Fitting a Helical Minibinder to a Bacterial DUF1232 Protein

A site that mixes hydrophobic side chains with charged ones poses a double problem: a binder must cover the nonpolar surface while leaving each nearby charge with water or a suitable partner. The target here, a bacterial DUF1232 domain-containing protein, presents such a site to a 64-residue minibinder of two helices.

Target sequence: MSLKVTFEISEQDLRHFRVEMKRARNAVRIGDDADIIAGAQATMDEIARIDVPHFVKDRVEKLAAMVEMISDREWALPRKECTKVLSALAYFGDPDDLIPDHIPGLGFLDDAIMVELVFRELKHDIEAYRDFCTFRESFSQRFAYQDAAAKSRRLEKKRESLHARMLRRKQRDQESAPAKDRHAALW

Starting binder sequence: SRAELERLLAAMNVRKREMDAELEVAWLRAIAGGGEAEQELRRLNGEWREAMYPRNEVKRALEQ

Folding the sequences together gives this model.
């Protein structure tokens, strides 16, 4: 038996997020990835200094984990998935030109919802990446005697295995999803 | 006076803690899937924002 947990958004709100995500995707298409990441990082650092509700901080932590995933060259996340994270970063890192002492939450609810939606879209990628990081950390500790080429080959084989798992699970979920749930895609 | 501002901030902090707790519950309900819960979350977020403006002003005054 499995329990289904869903995040439901009104059609009016979903239309709003689609418009904003289209703007963010365009910014990713013409922009520099590093600038997009730096802008989002500055906003995340500002929020860390503010006394915001826990769910806002939790969403910032999720976004930070996704930044680590797309920046990890040994993981080499496919560009299609990188673009989804970068779009969320571009959306998140576009502040309301507010003074440093502005009240967080003027737009942070929409940002939190957007991050949650992207996180759910990439759940299998994130799970696979976490397993890769665990392997890599364990591997570095236990196999320090091996040369760099042997370590690199073992990491590559693990990466390929986890990428294959990631794609199989995403395909399975897509094939079993009700048609109405597919309509909620932001992409 | 500074003492009056400190008392006011303390009262605002109590209210903020209560509002933060309500927002956390509303967030959890919204992500579990419910359009009514999302509407409640948006309403509570609006109230939170309105409460934080004057609280931010009091904090700023005390830091001077």
């Amino acid at each position: 038996m499995s329990l289904k947990v869903t995040f439901e958004i009104s059609e009016q709100d979903l239309r709003h997020f689609r418009v904003e995500m289209k703007r963010a995707r365009n910014a990713v298409r013409i922009g520099d990835d590093a600038d997009i990441i730096a802008g989002a990082q500055a906003t995340m650092d500002e929020i860390a200094r503010i006394d915001v509700p826990h769910f806002v901080k939790d969403r910032v932590e999720k976004l930070a984990a996704m930044v680590e995933m797309i920046s990890d060259r040994e993981w080499a996340l496919p560009r299609k998935e990188c673009t989804k994270v970068l779009s969320a970063l571009a959306y998140f890192g576009d502040p309301d030109d507010l003074i440093p002492d502005h009240i967080p939450g003027l737009g942070f609810l929409d940002d939190a919802i957007m991050v949650e939606l992207v996180f759910r879209e990439l759940k299998h990628d994130i799970e696979a990446y976490r397993d890769f990081c665990t392997f890599r950390e364990s591997f570095s500790q236990r196999f320090a005697y091996q040369d760099a080429a042997a370590k690199s080959r073992r990491l590559e084989k693990k990466r390929e295995s986890l990428h294959a798992r990631m794609l199989r699970r995403k395909q399975r979920d897509q094939e079993s999803a009700p048609a109405k749930d597919r309509h909620a895609a932001l992409w | 006076s500074r003492a009056e501002l400190e008392r006011l901030l303390a009262a605002m902090n109590v209210r903020k803690r209560e509002m933060d707790a309500e927002l956390e519950v509303a967030w959890l309900r919204a992500i579990a899937g419910g359009g009514e819960a999302e509407q409640e979350l948006r309403r509570l977020n609006g109230e939170w924002r309105e409460a934080m403006y004057p609280r931010n002003e009091v904090k700023r005054a005390l830091e001077q």

All structures and effects on binding are computed, so they are presumably sensible estimates, but none is a measurement. Each candidate is made from the incumbent, the best design so far, and compared with it. Target residues are labelled as such; all others belong to the binder.

1. E24N alters a helix 1 glutamate that lies against target H54 and F55 and hydrogen-bonds to their backbone. With this replacement installed, the binder is predicted to be inferior. No reliable binding geometry emerges, so the loss of the carboxylate is only a possible cause.

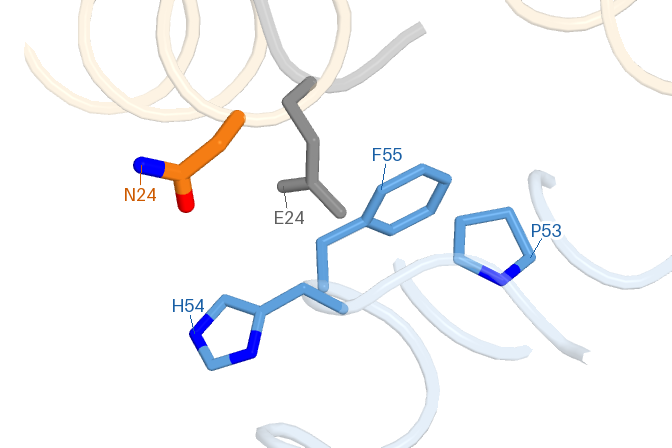
E24N beside target P53, H54 and F55, with the old side chain gray, the new one orange and target residues blue. Each close-up shows one of several predicted models, with close polar atoms joined by dashes; the discussion ignores those that don't recur across predictions.

2. R42F removes a helix 2 arginine that forms salt bridges with target D13 and D110 and rests on target L109. In a word, the prediction is neutral, and the incumbent stays. F42 meets target L106, and the binder shifts, bringing L23 onto target P53 and F55. New nonpolar contact may offset the lost ion pairs.

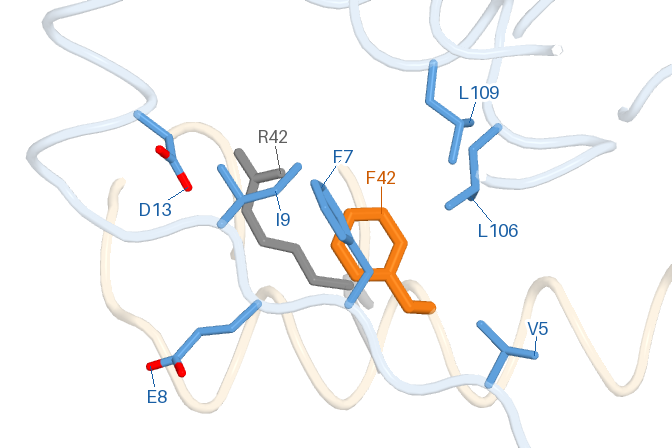
R42F, with target residues including D13, L106 and L109.

3. E24Y puts an aromatic ring in place of the glutamate that bonds to the backbone of target H54 and F55. Following this change, the binder is expected to bind more weakly. It cannot be placed with confidence, leaving no contacts to explain the result.

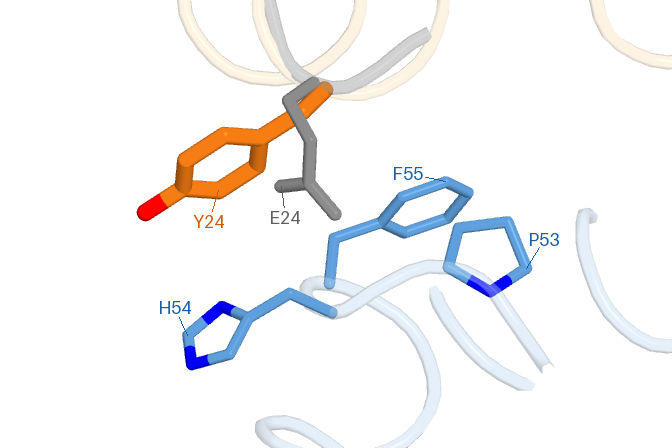
E24Y laid onto the earlier design's pose, near target P53, H54 and F55.

4. I31M/R49V changes both helices. I31, in helix 1, touches target F7 and makes a backbone hydrogen bond to target R120; R49, in helix 2, lies on target G105 and L106. Modelled binding rises, and this candidate becomes the incumbent. M31 keeps the old contacts and adds target E116, V49 retains only target G105, and L23 settles onto target P53 and F55. Methionine's longer reach may help, but neither replacement is tested alone.

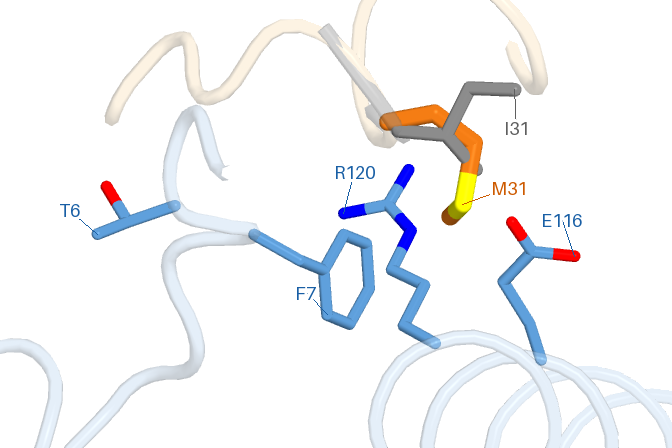
I31M among target T6, F7, E116 and R120.

5. M31V/N56Q shortens the methionine lying against target F7 and E116 and lengthens a helix 2 asparagine that touches target I103. The pair is predicted to give a poorer binder. In a shifted pose, V31 meets target F7, I9 and I113 but gives up target E116 and R120, while Q56 leaves target I103 and only grazes target D51. Either replacement could be responsible.

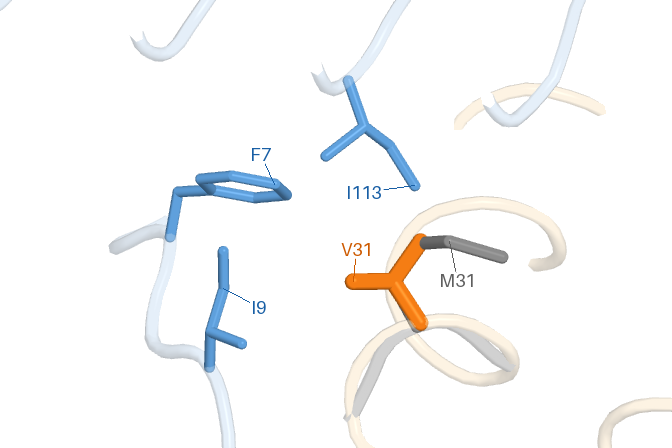
M31V with target F7, I9 and I113, the old binder laid onto the new pose.

6. A30V/N56R enlarges a helix 1 alanine that just reaches target F7, along with the asparagine on target I103. The computed verdict, in a word, is worse. V30 only brushes target F7 and E8, and R56 still rests on target I103, so the contacts do not explain the decline.

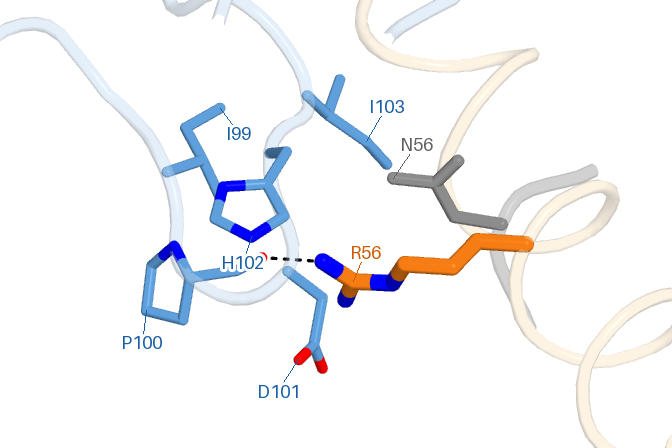
N56R beside the target segment from I99 to I103.

7. E24H/R60Y replaces E24, now bonded to the backbone of target F55 but close to the like charge of target D58, and R60 of helix 2, which skims target D101. Weaker binding is predicted to follow. H24 makes only glancing contact with target H54, Y60 finds no lasting partner, and E38 loses its hydrogen bond to the backbone of target S10. Removing the acid at 24 may again matter, though Y60 could share the blame.

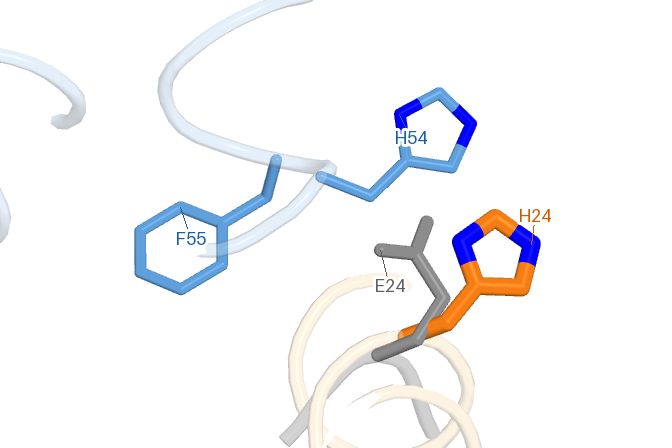
E24H beside target H54 and F55.

8. K16M/N45D removes a helix 1 lysine that pairs with target D51 and puts a charge on helix 2 where N45 touches target L109. Modelled binding holds steady, and neither replacement is kept. M16 has no stable contact and D45 moves to target G105, while D20 gains hydrogen bonds to target H54. Gains and losses plausibly cancel.

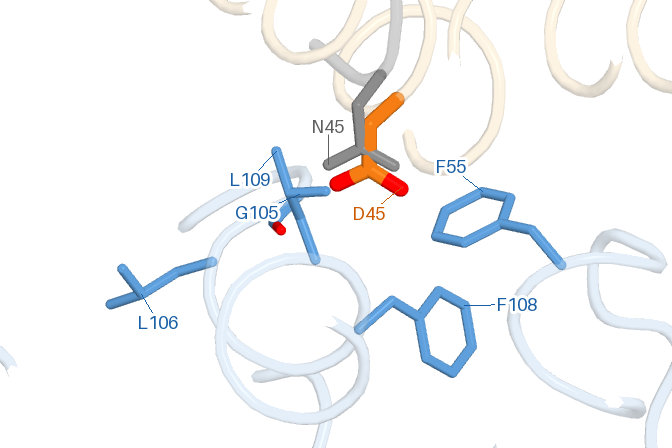
N45D with target F55, G105, L106, F108 and L109.

9. D20L/G33L introduces leucine at a helix 1 aspartate that grazes target P53 and at a loop glycine that grazes target T6 and E8. With both installed, the binder is predicted to be far inferior. L20 nestles against target V52 and P53, and L33 adds nothing. Elsewhere, L23 loses target F55, W27 loses target E116, and E38 loses its bond to target S10. Either bulk at 20 or a less pliable loop could unsettle these contacts.

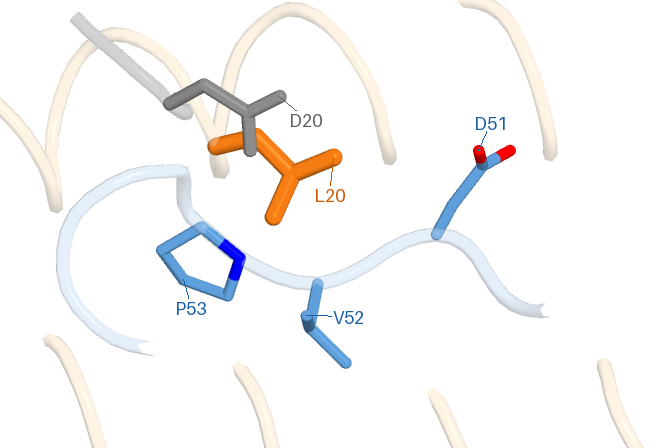
D20L beside target D51, V52 and P53.

10. D20F/E24W puts large rings a helical turn apart, replacing the acids beside target P53 and F55. Summed up briefly, the prediction is much worse. No dependable pose is found. Crowding and the loss of the acid at 24 are both possible causes, and they cannot be separated here.

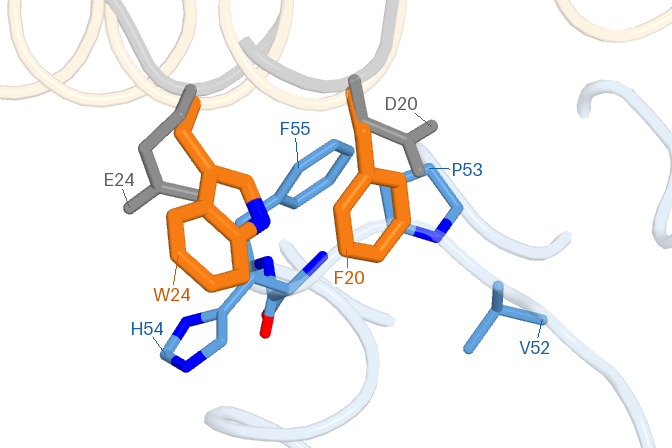
D20F/E24W laid onto the earlier design's pose, near target V52, P53, H54 and F55.

11. W27Y exchanges the helix 1 tryptophan that spreads across target F55, R59, L109, A112, I113 and E116. Following the exchange, the binder is expected to bind far more weakly. Its placement becomes uncertain, so one can only suggest that tyrosine's shape or hydroxyl suits this largely nonpolar patch poorly.

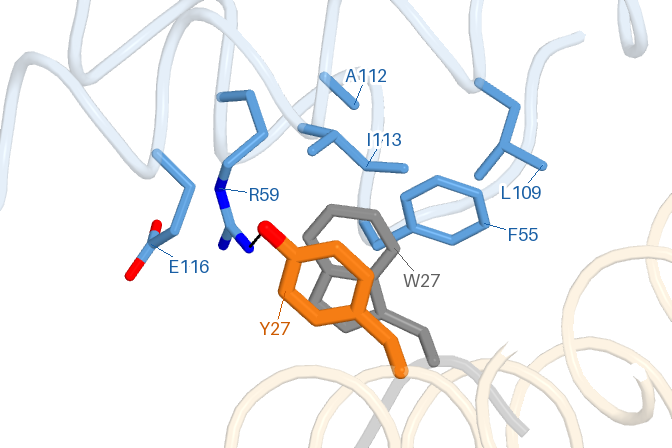
W27Y among target F55, R59, L109, A112, I113 and E116.

12. E38M replaces a helix 2 glutamate that hydrogen-bonds to the backbone of target S10 and sits near the negative charge of target D13. Modelled binding rises, making this candidate the incumbent. M38 lies against target I113. Relief of repulsion and added hydrophobic contact probably outweigh the lost hydrogen bond.

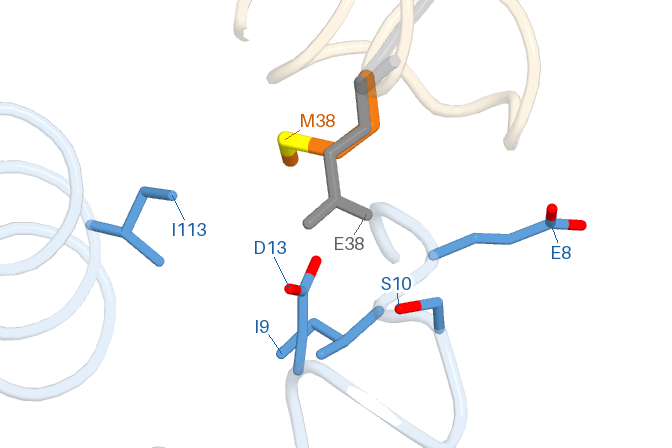
E38M with target E8, I9, S10, D13 and I113.

13. E24D trims one methylene from E24, whose only notable interaction in this incumbent is with the like charge of target D58. With aspartate installed, the binder is predicted to be superior, and it becomes the incumbent. D24 touches and hydrogen-bonds to target H54, and the close approach to target D58 disappears. The shorter acid seems to position its charge better. Asparagine, of similar size, fares poorly in the starting design, which suggests that the charge matters too.

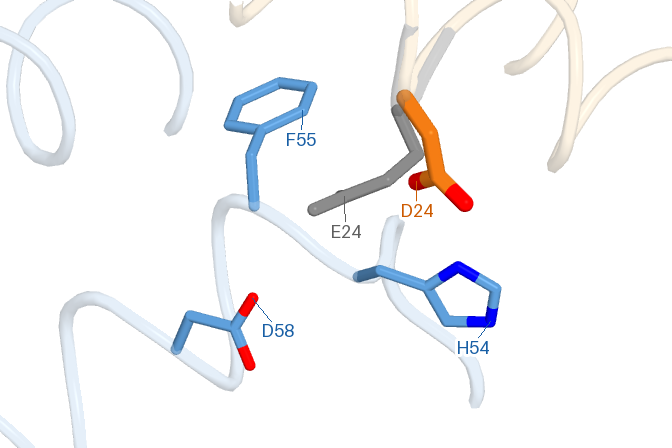
E24D beside target H54, F55 and D58.

14. D24P substitutes proline for the aspartate bonded to target H54. The one-word prediction is worse. P24 keeps no consistent hold on the target. Proline cannot supply the side-chain hydrogen bond and, lacking a backbone NH, may also distort helix 1.

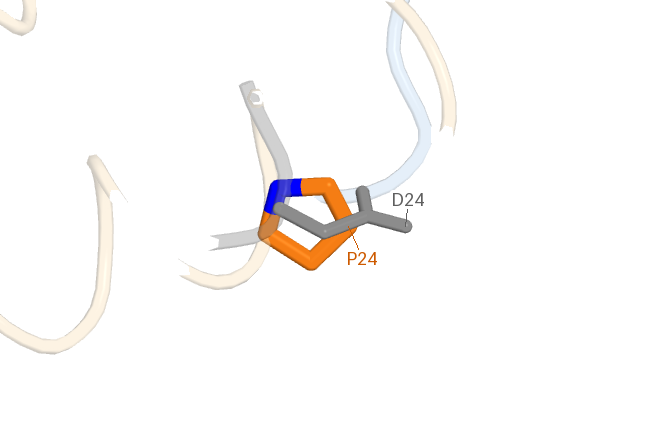
D24P, with the old binder laid onto the new pose.

15. W27L puts a smaller, aliphatic residue where tryptophan covers target F55, R59, A112, I113 and E116. Afterward, the binder is expected to bind about as strongly as before, so the incumbent stays. The pose shifts, and L27 retains target F55 and R59. Since leucine is tolerated, lost bulk alone is unlikely to explain the tyrosine result, although the two are tested in different incumbents.

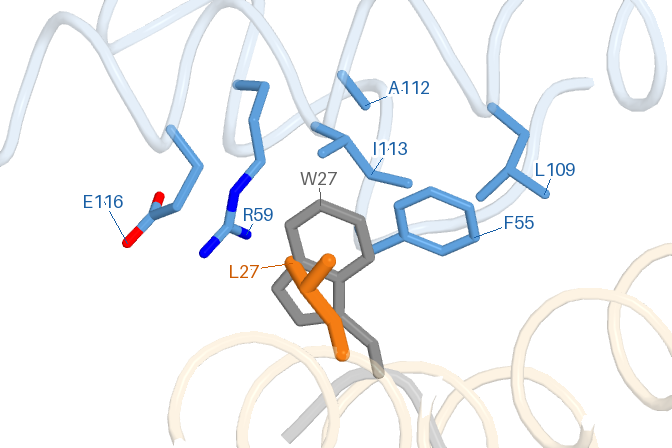
W27L among target F55, R59, L109, A112, I113 and E116.

The best design overall is candidate 13, which carries E24D/I31M/E38M/R49V. It is predicted to bind far better than the starting design, and its interface is modelled with confidence.

Final binder sequence: SRAELERLLAAMNVRKREMDAELDVAWLRAMAGGGEAMQELRRLNGEWVEAMYPRNEVKRALEQ

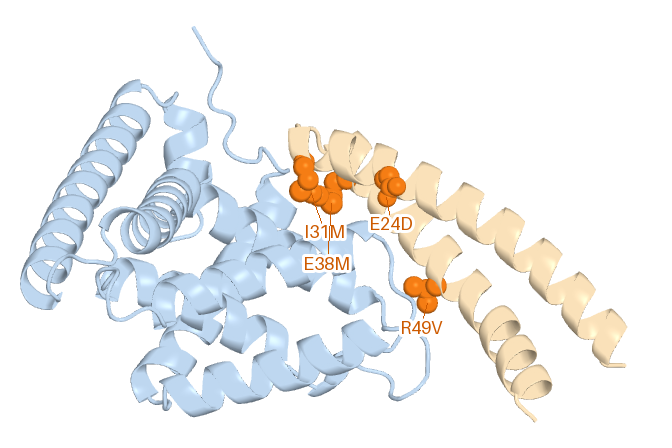
The final complex, with the target pale blue, the binder pale orange and side chains that differ from the start as orange spheres.

For this target, the predictions favor a nonpolar center bordered by well-placed charges. L23 and W27 cover the region around target F55, M31 and M38 meet target F7, L41 rests on target L109, and W48 lies along target D51 to P53. M52, Y53 and N56 gather at target I103. Position 27 accepts tryptophan or leucine, and position 38 prefers methionine to an acid beside target D13. M31 and V49 are supported only as a pair.

At the border, the predictions favor a short acid at 24, facing target H54. R42 pairs with target D13 and D110, though phenylalanine there is tolerated, and R55 and K59 pair with target D51. The predictions argue against asparagine, aromatic rings or proline at 24, and against tyrosine at 27. They also disfavor bulky residues at 20 and 33 and longer ones at 56, with less certainty, because each of those is tested only alongside another replacement.